# Mutating a minibinder against a YhcH/YjgK/YiaL family protein

Our target is a YhcH/YjgK/YiaL family protein from Fusobacteriaceae.

Target sequence: MIFGQMNELKFYKGISSGLDMAIEAIENGSYINGVVGKNELDGDNVFFNLQECKTKVLEECFFEGHKKYIDIHVVIDGEEGIGYSLKDSLKEKTEYNEESDFQVLEGTEEYRLNMTKDNFLIVFPDEPHMPLIAKNNEPKELKKVVFKIKY

Starting binder sequence: GVLFEAPVEFSSGSDVLVRLDEDGTLTLIRDGRSVTLPAALFDRRILERLRARVANPDEFFRRFVRRQRGTLEVFYEQSAAR

Computed backbone of the complex, before any changes:
């Protein structure tokens, strides 16, 4: 995984056309005015999901896994914790769903990334992560996007 | 064996020695304390493409490690808090 400040995201340009497209949309701010739900940049190859939701108490959070897409998590408004653990330290809870590129896993977070509008998080296929963790265990409003880049 | 070592200044202003071993293992060292990162923490495809952008291994390690400061701080500081 890669965690950093938004102004460092340009370092990762030139790796693939899909990543470049997502990074350019982040740099020009076009994602901020997206619709809730799916926003396509290149069909199913590159898109982002815009979410308006609340953070959750830790007991309501869960690890999710993906195999087909790279994620870039970016906060528009609010903040969240994103838990991170190596896949081998977690137990599979559901079978992987190929159509949704989604699996639930169980375990404890080894690390927590503190996400604000000033940060990005890139997670690669087979990197389980647990988003939506409330700061101080107190749920609050969150607006965020998750870019999906086919791997 | 050790392929490369370099100091990295964290946001706290303290230097952490970052070591890359021949097997791809990263170790973070400060004040006699060490934290070893699993080799699987970074996507190999992304690392290879970034490595191809520089001419020599020592320059790659310094440039790459500096760009990973945020990631390295999370792993070092949260492992240190145990």
């Amino acid at each position: 995984m890669i965690f950093g400040q938004m102004n460092e995201l340009k370092f990762y340009k030139g790796i693939s056309s899909g990543l470049d497209m997502a990074i350019e949309a982040i740099e020009n701010g076009s994602y901020i005015n997206g619709v809730v739900g799916k926003n396509e940049l290149d069909g199913d190859n590159v898109f982002f999901n815009l979410q308006e939701c609340k953070t959750k108490v830790l007991e309501e959070c869960f690890f999710e896994g993906h195999k087909k897409y790279i994620d870039i998590h970016v906060v528009i408004d609010g903040e969240e914790g994103i838990g991170y653990s190596l896949k081998d330290s977690l137990k599979e809870k559901t079978e992987y769903n190929e159509e949704s590129d989604f699996q639930v896993l169980e375990g404890t977070e080894e690390y927590r990334l503190n996400m604000t509008k000033d940060n990005f998080l890139i997670v690669f296929p087979d990197e389980p992560h647990m988003p939506l963790i409330a700061k101080n265990n107190e749920p609050k409003e969150l607006k965020k996007v998750v870019f999906k880049i086919k791997y | 064996g050790v392929l490369f070592e370099a100091p990295v200044e964290f946001s706290s202003g303290s230097d952490v020695l970052v070591r890359l071993d021949e097997d791809g293992t990263l170790t973070l060292i400060r004040d006699g304390r060490s934290v070893t990162l699993p080799a699987a923490l970074f996507d190999r495809r992304i690392l290879e493409r970034l490595r191809a952008r520089v001419a020599n291994p020592d320059e790659f390690f310094r440039r790459f490690v500096r760009r990973q400061r945020g990631t390295l701080e999370v792993f070092y500081e949260q492992s240190a808090a145990r």

Every structure and binding effect we discuss is computed, and none is measured.

## Step 1: L41I+F75R

We begin with the binder's L41, a loop residue that touches target L86 and shares a backbone hydrogen bond with target M1. Binder F75, in helix 2, rests against target M1, Y84 and Y111.

The pair is computed to be strongly unfavorable, so the starting design remains the parent. The variant cannot be placed reliably on the target. A charge in the largely nonpolar site around position 75 is a plausible cause, although L41I may contribute.

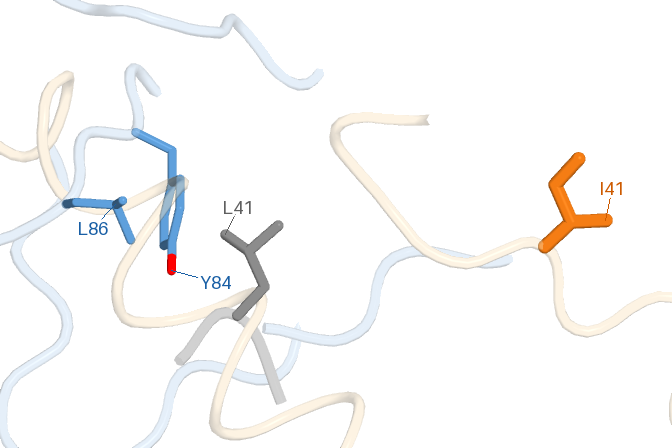
L41I near target Y84 and L86, overlaid on the parent's pose, with the old side chain gray, the new one orange and target residues blue. The close-ups each come from a single predicted structure, whose polar contacts are dashed; the description keeps to bonds found in a majority of the models.

## Step 2: L50Y+R67Y

Binder L50, in helix 1, has no consistent target contact. Binder R67, in helix 2, hydrogen-bonds through its backbone to target Y12.

These mutations are computed to be favorable, and both enter the parent. Y67 keeps that bond and adds contact with target F11, while Y50 grazes target F11 and Y12. Aromatic rings probably suit this aromatic patch, though we cannot divide the credit.

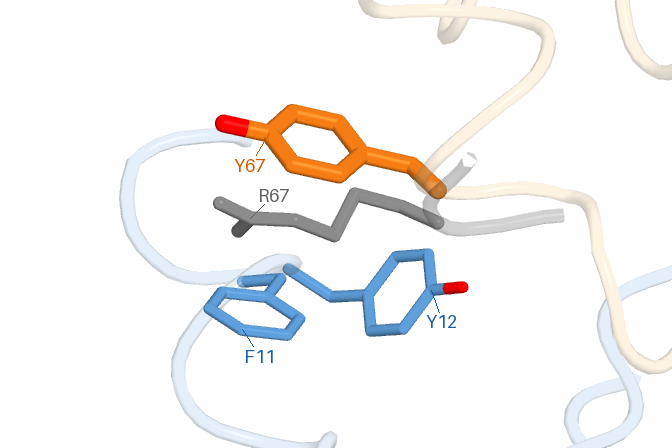
R67Y beside target F11 and Y12.

## Step 3: Y50W+T71F

Now take the lightly engaged Y50 together with binder T71 in helix 2. The threonine touches target M1 and hydrogen-bonds to the backbone of target F3 through both its own backbone and its hydroxyl.

The result is computed to be strongly unfavorable, and we keep the parent. W50 contacts target Y12 and bonds to the backbone of target F11, but F71 retains only target M1. Losing the bonds to F3 probably outweighs the gains.

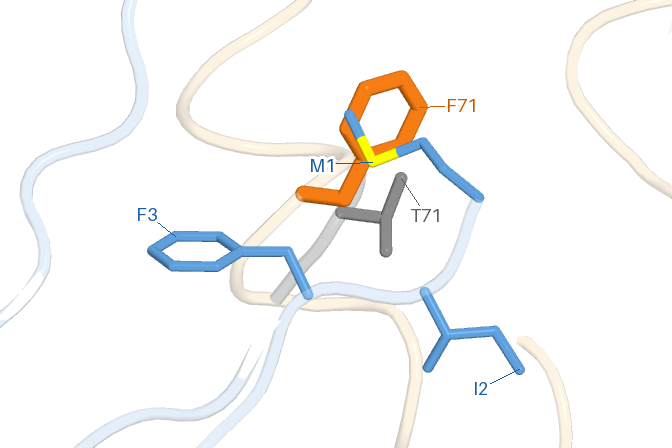
T71F with target M1, I2 and F3.

## Step 4: I29T+F75M

Binder I29, in strand 3, makes no lasting target contact, while F75 lies against target M1, Y84 and Y111.

This combination is computed to be roughly neutral and is not carried forward. T29 stays out of contact, and M75 reaches the same partners as the ring did. A long, flexible, nonpolar side chain seems an adequate substitute here.

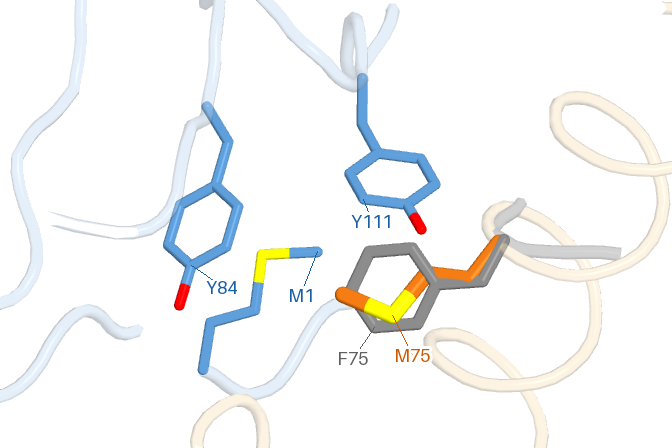
F75M among target M1, Y84 and Y111.

## Step 5: L41Q+R49F

In this parent, binder L41 touches target L86 and Y111. Binder R49, in helix 1, leans on target I15 and hydrogen-bonds to its backbone.

The computed effect is about neutral, so the parent stands. Q41 keeps target L86 and hydrogen-bonds to target Y111. F49 loses arginine's bond but covers target G14 and I15. These exchanges may simply balance.

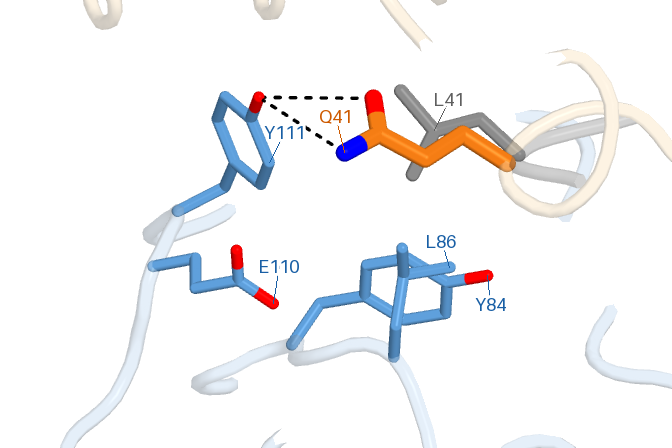
L41Q with target Y84, L86, E110 and Y111.

## Step 6: F42K+F75M

Here F75M returns at the site formed by target M1, Y84 and Y111. Its companion mutation replaces binder F42, a loop residue with no regular target partner.

The pair is computed to be unfavorable, and we drop it. M75 keeps its partners and K42 finds none, but binder D43 loses target F124. Since F75M is tolerated in step 4, suspicion falls on F42K, which may unsettle the loop.

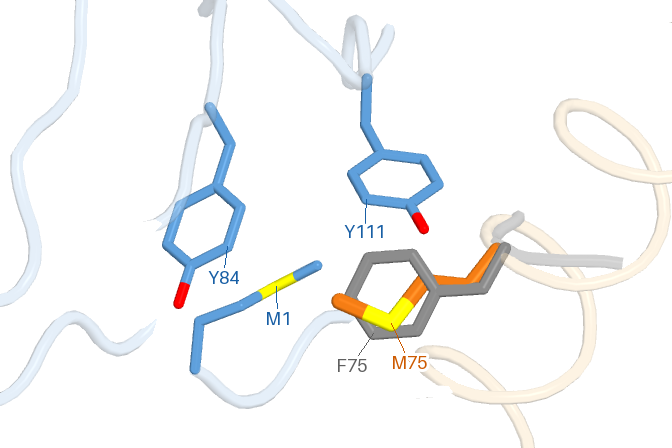
F75M against target M1, Y84 and Y111.

## Step 7: D43M+S79D

Next along that loop, binder D43 touches target F124. In helix 2, binder S79 hydrogen-bonds to target Y111.

Changing both is computed to be unfavorable, leaving the parent in place. M43 has no stable target contact, and D79 only brushes target Y111. Binder R45 also loses target Y151. Either mutation could be responsible, since each gives up an interaction.

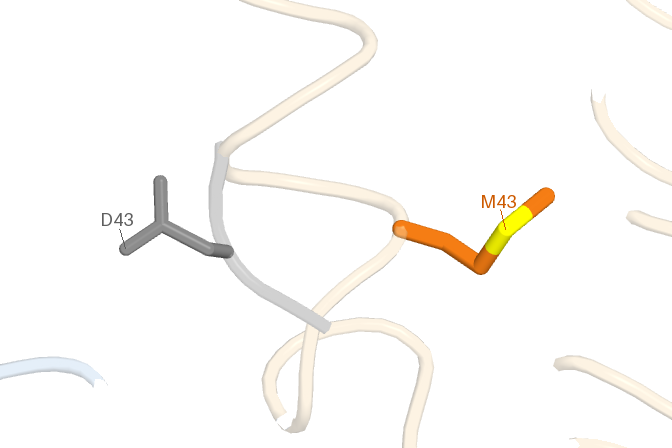
D43M with the parent overlaid on the variant's pose and no target residue near enough to draw.

## Step 8: I46F+R49I

Both positions lie in helix 1. Binder I46 contacts target I2, I15 and F124, while R49 touches target I15 and bonds to its backbone.

This variant is computed to be favorable and becomes the parent. F46 keeps the old partners, adds target Y12 and hydrogen-bonds through its backbone to target Y151. I49 still touches target I15, without the bond. The larger ring plausibly fills this hydrophobic site better, though its effect is not isolated.

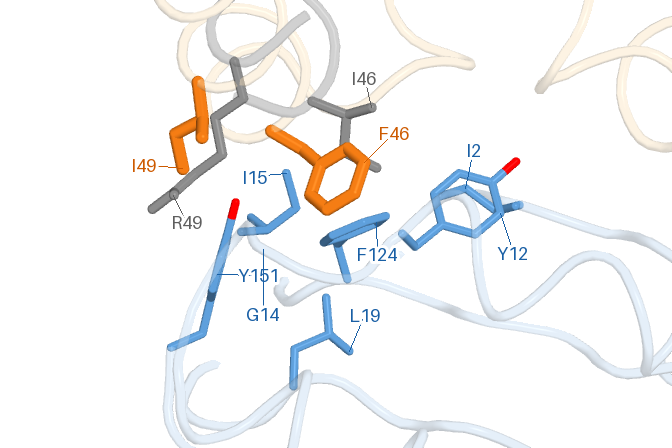
I46F+R49I with target I2, Y12, G14, I15, L19, F124 and Y151.

## Step 9: D43L+V74S

Binder D43 now hydrogen-bonds to target Y151 as well as touching F124. Binder V74, in helix 2, sits against target F3 and L113.

Together the mutations are computed to be strongly unfavorable, and neither is kept. L43 disengages from the target, and S74 holds target F3 but loses L113. We have probably paid both for removing a hydrogen bond and for putting a small polar group on a nonpolar surface.

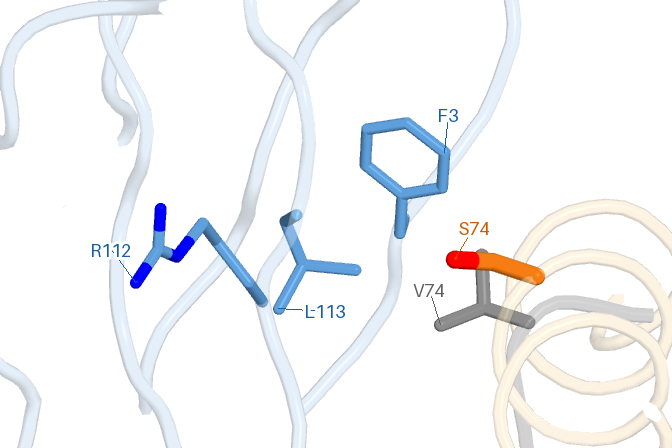
V74S beside target F3, R112 and L113.

## Step 10: I29T+Y50L

Binder I29 still has no target partner, while Y50 now rests on target I15.

The change is computed to be essentially neutral, and the parent stays. Neither T29 nor L50 makes a persistent contact. Notice that restoring the original leucine costs little, which suggests that R67Y matters more in step 2, although the background has since changed.

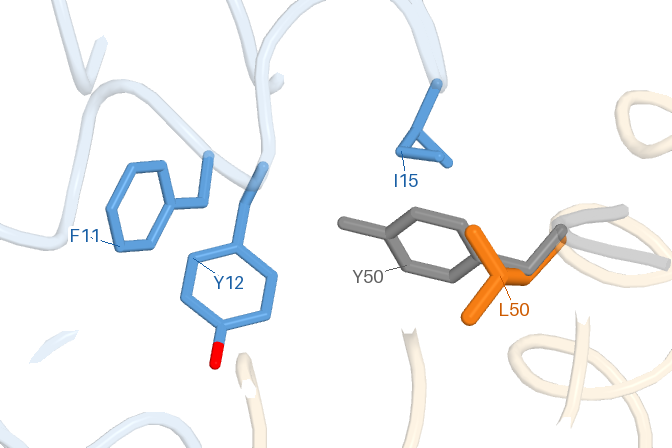
Y50L near target F11, Y12 and I15.

## Step 11: F46I+F75L

Binder F46 contacts target I2, Y12, I15 and F124, and its backbone bonds to target Y151. Binder F75 meets target M1, Y84 and Y111.

Replacing both rings is computed to be unfavorable, so they stay. I46 retains only target I15 and F124, and L75 loses target Y84. The smaller side chains appear to underfill their sites.

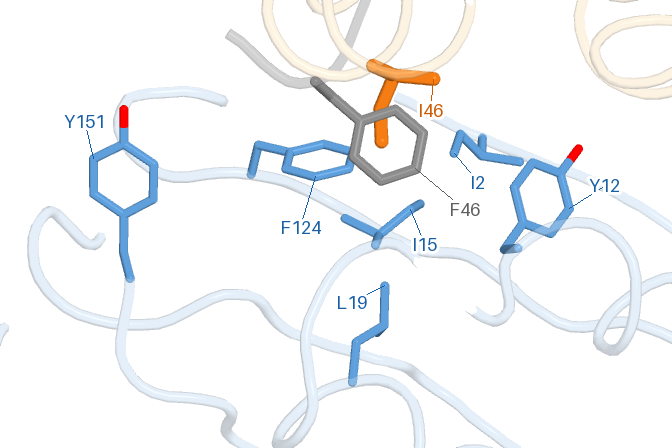
F46I among target I2, Y12, I15, L19, F124 and Y151.

## Step 12: I49R+G70A

Binder I49 lies against target I15, and G70, in helix 2, only skims target F3.

The pair is computed to be favorable and gives us a new parent. R49, the original residue, still touches target I15, while A70 settles against target F3. Alanine adds a methyl group and generally stabilizes helices relative to glycine. Either could help, as could the returning arginine.

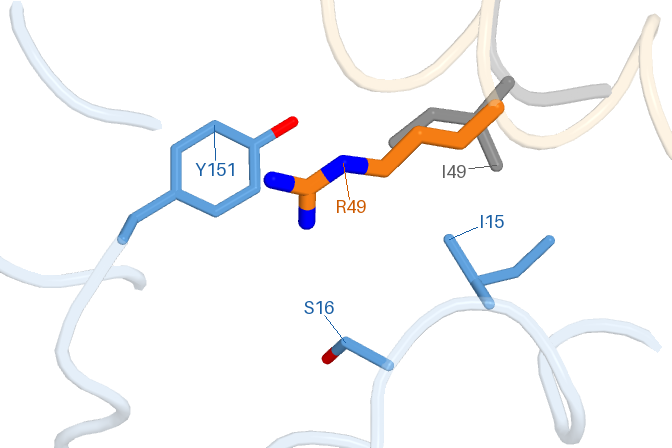
I49R beside target I15, S16 and Y151.

## Step 13: D43P+F75L

Binder D43 touches target F124 and Y151 and hydrogen-bonds to the latter. F75 occupies its site on target M1, Y84 and Y111.

This variant is computed to be strongly unfavorable and is set aside. P43 keeps only target F124, L75 loses target Y84, and binder F46 loses its bond to target Y151. Proline cannot replace aspartate's side-chain bond and may distort the loop, compounding the poorer fit at position 75.

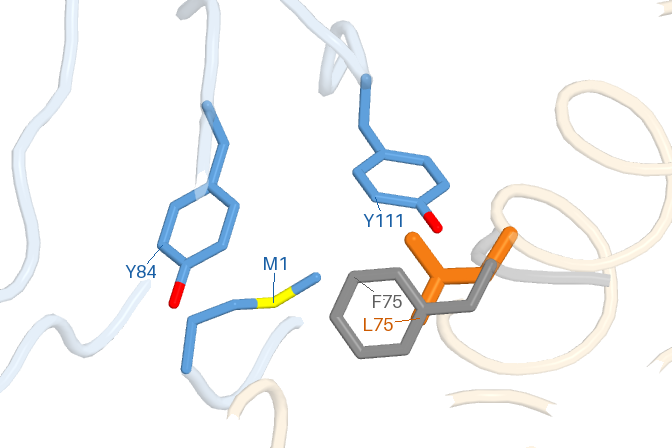
F75L with target M1, Y84 and Y111.

## Step 14: R53L+Y67W

Binder R53, in helix 1, touches target I15 and bonds to the backbone of target K13. Y67 contacts target F11, with its backbone bonded to target Y12.

We get a computed effect close to neutral and keep the parent. L53 merely grazes target G14 and I15, whereas W67 preserves tyrosine's interactions and also leans on target Y12. A gain may offset a loss, or both positions may be tolerant.

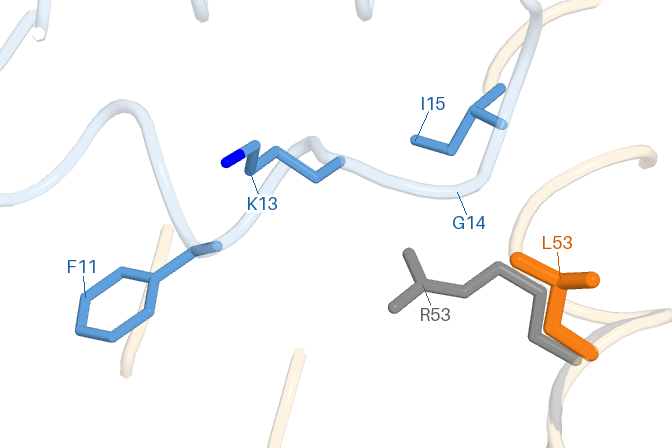
R53L near target F11, K13, G14 and I15.

## Step 15: D43A+V74S

We return to binder D43, which touches target F124 and bonds to Y151, and to binder V74, against target F3 and L113.

Shrinking both is computed to be strongly unfavorable, and the parent is unchanged. A43 retains only target F124, and S74 has no dependable contact. Binder R45 and F46 also lose their interactions with target Y151, suggesting that aspartate helps organize its neighbors.

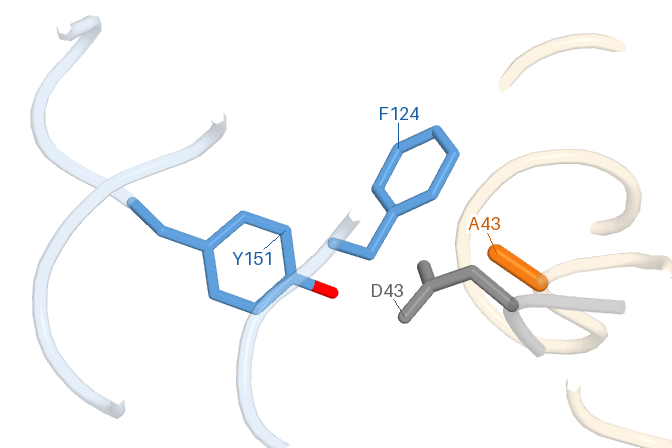
D43A beside target F124 and Y151.

## Step 16: R45E+F75D

Binder R45, in helix 1, lies along target Y151, while F75 covers target M1, Y84 and Y111.

The acidic pair is computed to be strongly unfavorable and is discarded. No trustworthy bound arrangement emerges, so we have no contacts to interpret. As in step 1, burying a charge at position 75 is a likely cost, though R45E may add to it.

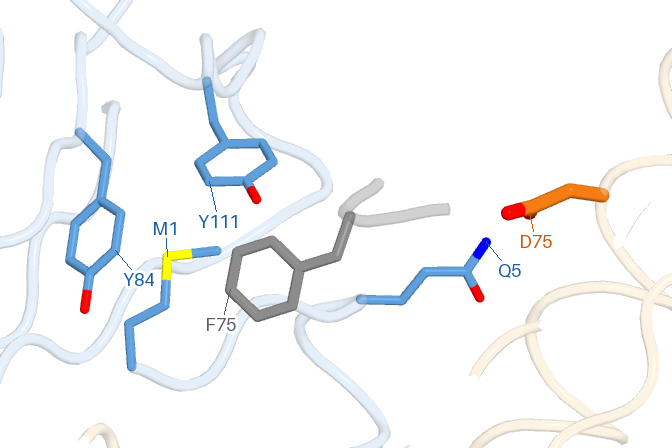
F75D overlaid on the parent's pose, with target M1, Q5, Y84 and Y111.

## Step 17: D43E+R49Y

Now we lengthen binder D43, which meets target F124 and bonds to Y151, and replace binder R49, which touches target I15.

The outcome is computed to be strongly unfavorable, so neither mutation survives. E43 keeps target F124 but loses Y151 and approaches the negatively charged target E127. Y49 contacts target G14 and I15 and bonds to the G14 backbone, yet binder F46 loses target I2, F124 and Y151. Charge repulsion and a displaced F46 could both contribute.

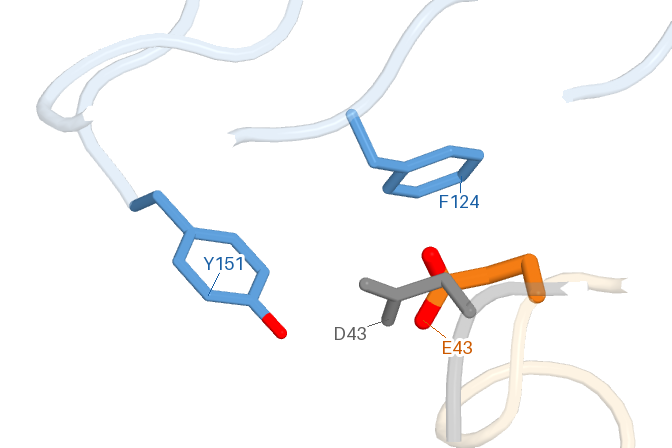
D43E with target F124 and Y151.

## Step 18: T71D+Q78W

In helix 2, binder T71 touches target M1 and bonds to the backbone of target F3. Binder Q78 similarly touches target Y111 and bonds to the backbone of target R112.

These mutations are computed to be strongly unfavorable, and we retain the parent. The variant's placement is too uncertain for contacts to explain why. Aspartate may fail to replace threonine as a hydrogen-bond donor, and tryptophan may be too bulky.

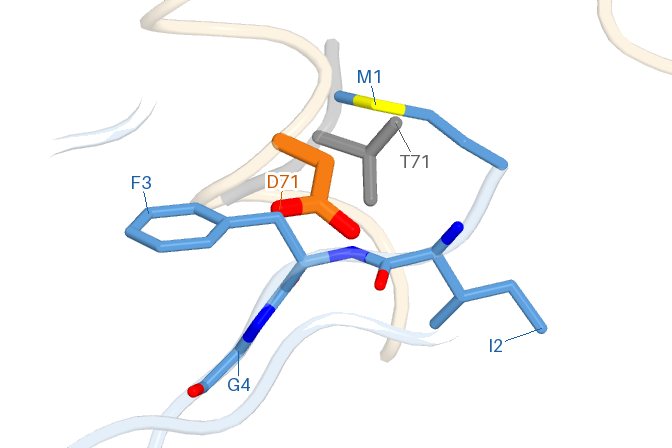
T71D overlaid on the parent's pose, beside target M1, I2, F3 and G4.

## Step 19: T71I+F75L

Binder T71 and F75 share target M1. T71 also bonds to the backbone of target F3, while F75 reaches target Y84 and Y111.

The pair is computed to be strongly unfavorable and is not adopted. I71 keeps only target M1, and L75 loses regular contact altogether. Isoleucine is branched like threonine but lacks its hydroxyl, so the missing bond probably matters, alongside the lost ring.

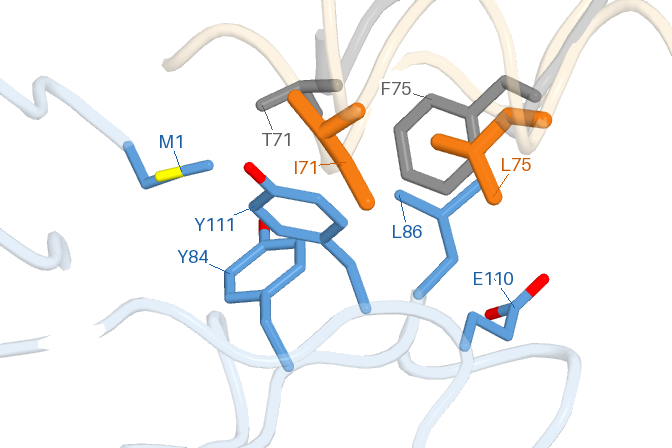
T71I+F75L with target M1, Y84, L86, E110 and Y111, the parent overlaid on the variant's pose.

## What this target wants from a binder

The best design is the parent from step 12. It carries I46F+L50Y+R67Y+G70A, a combination computed to be strongly favorable relative to the start, and its interface is predicted with confidence.

Final binder sequence: GVLFEAPVEFSSGSDVLVRLDEDGTLTLIRDGRSVTLPAALFDRRFLERYRARVANPDEFFRRFVRYQRATLEVFYEQSAAR

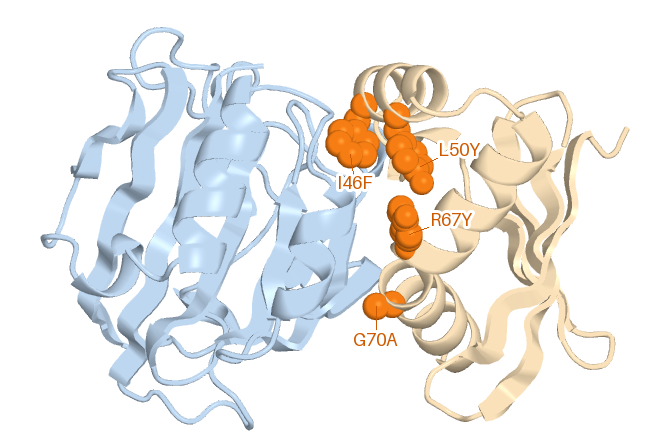
The final complex, with the target pale blue, the binder pale orange and side chains that differ from the start as orange spheres.

Because the mutations come in pairs, our lessons about single positions are inferences. The predictions favor well-fitted hydrophobic side chains on both binder helices: phenylalanine at 46 against target I2, Y12, I15 and F124, an aromatic ring at 67 against target F11, alanine at 70 against target F3, and valine at 74 against target F3 and L113. Position 75 suits phenylalanine or methionine, which span target M1, Y84 and Y111.

They also favor short, precisely placed polar groups: binder D43 bonding to target Y151, and binder T71 to the backbone of target F3. Every variant that replaces either is computed to be unfavorable. Binder positions 49, 50 and 53 appear more forgiving.

To follow these predictions, avoid charge or leucine at binder position 75, serine at 74 and lysine at 42, and keep both the hydroxyl at 71 and the aspartate at 43, where even glutamate appears a poor substitute.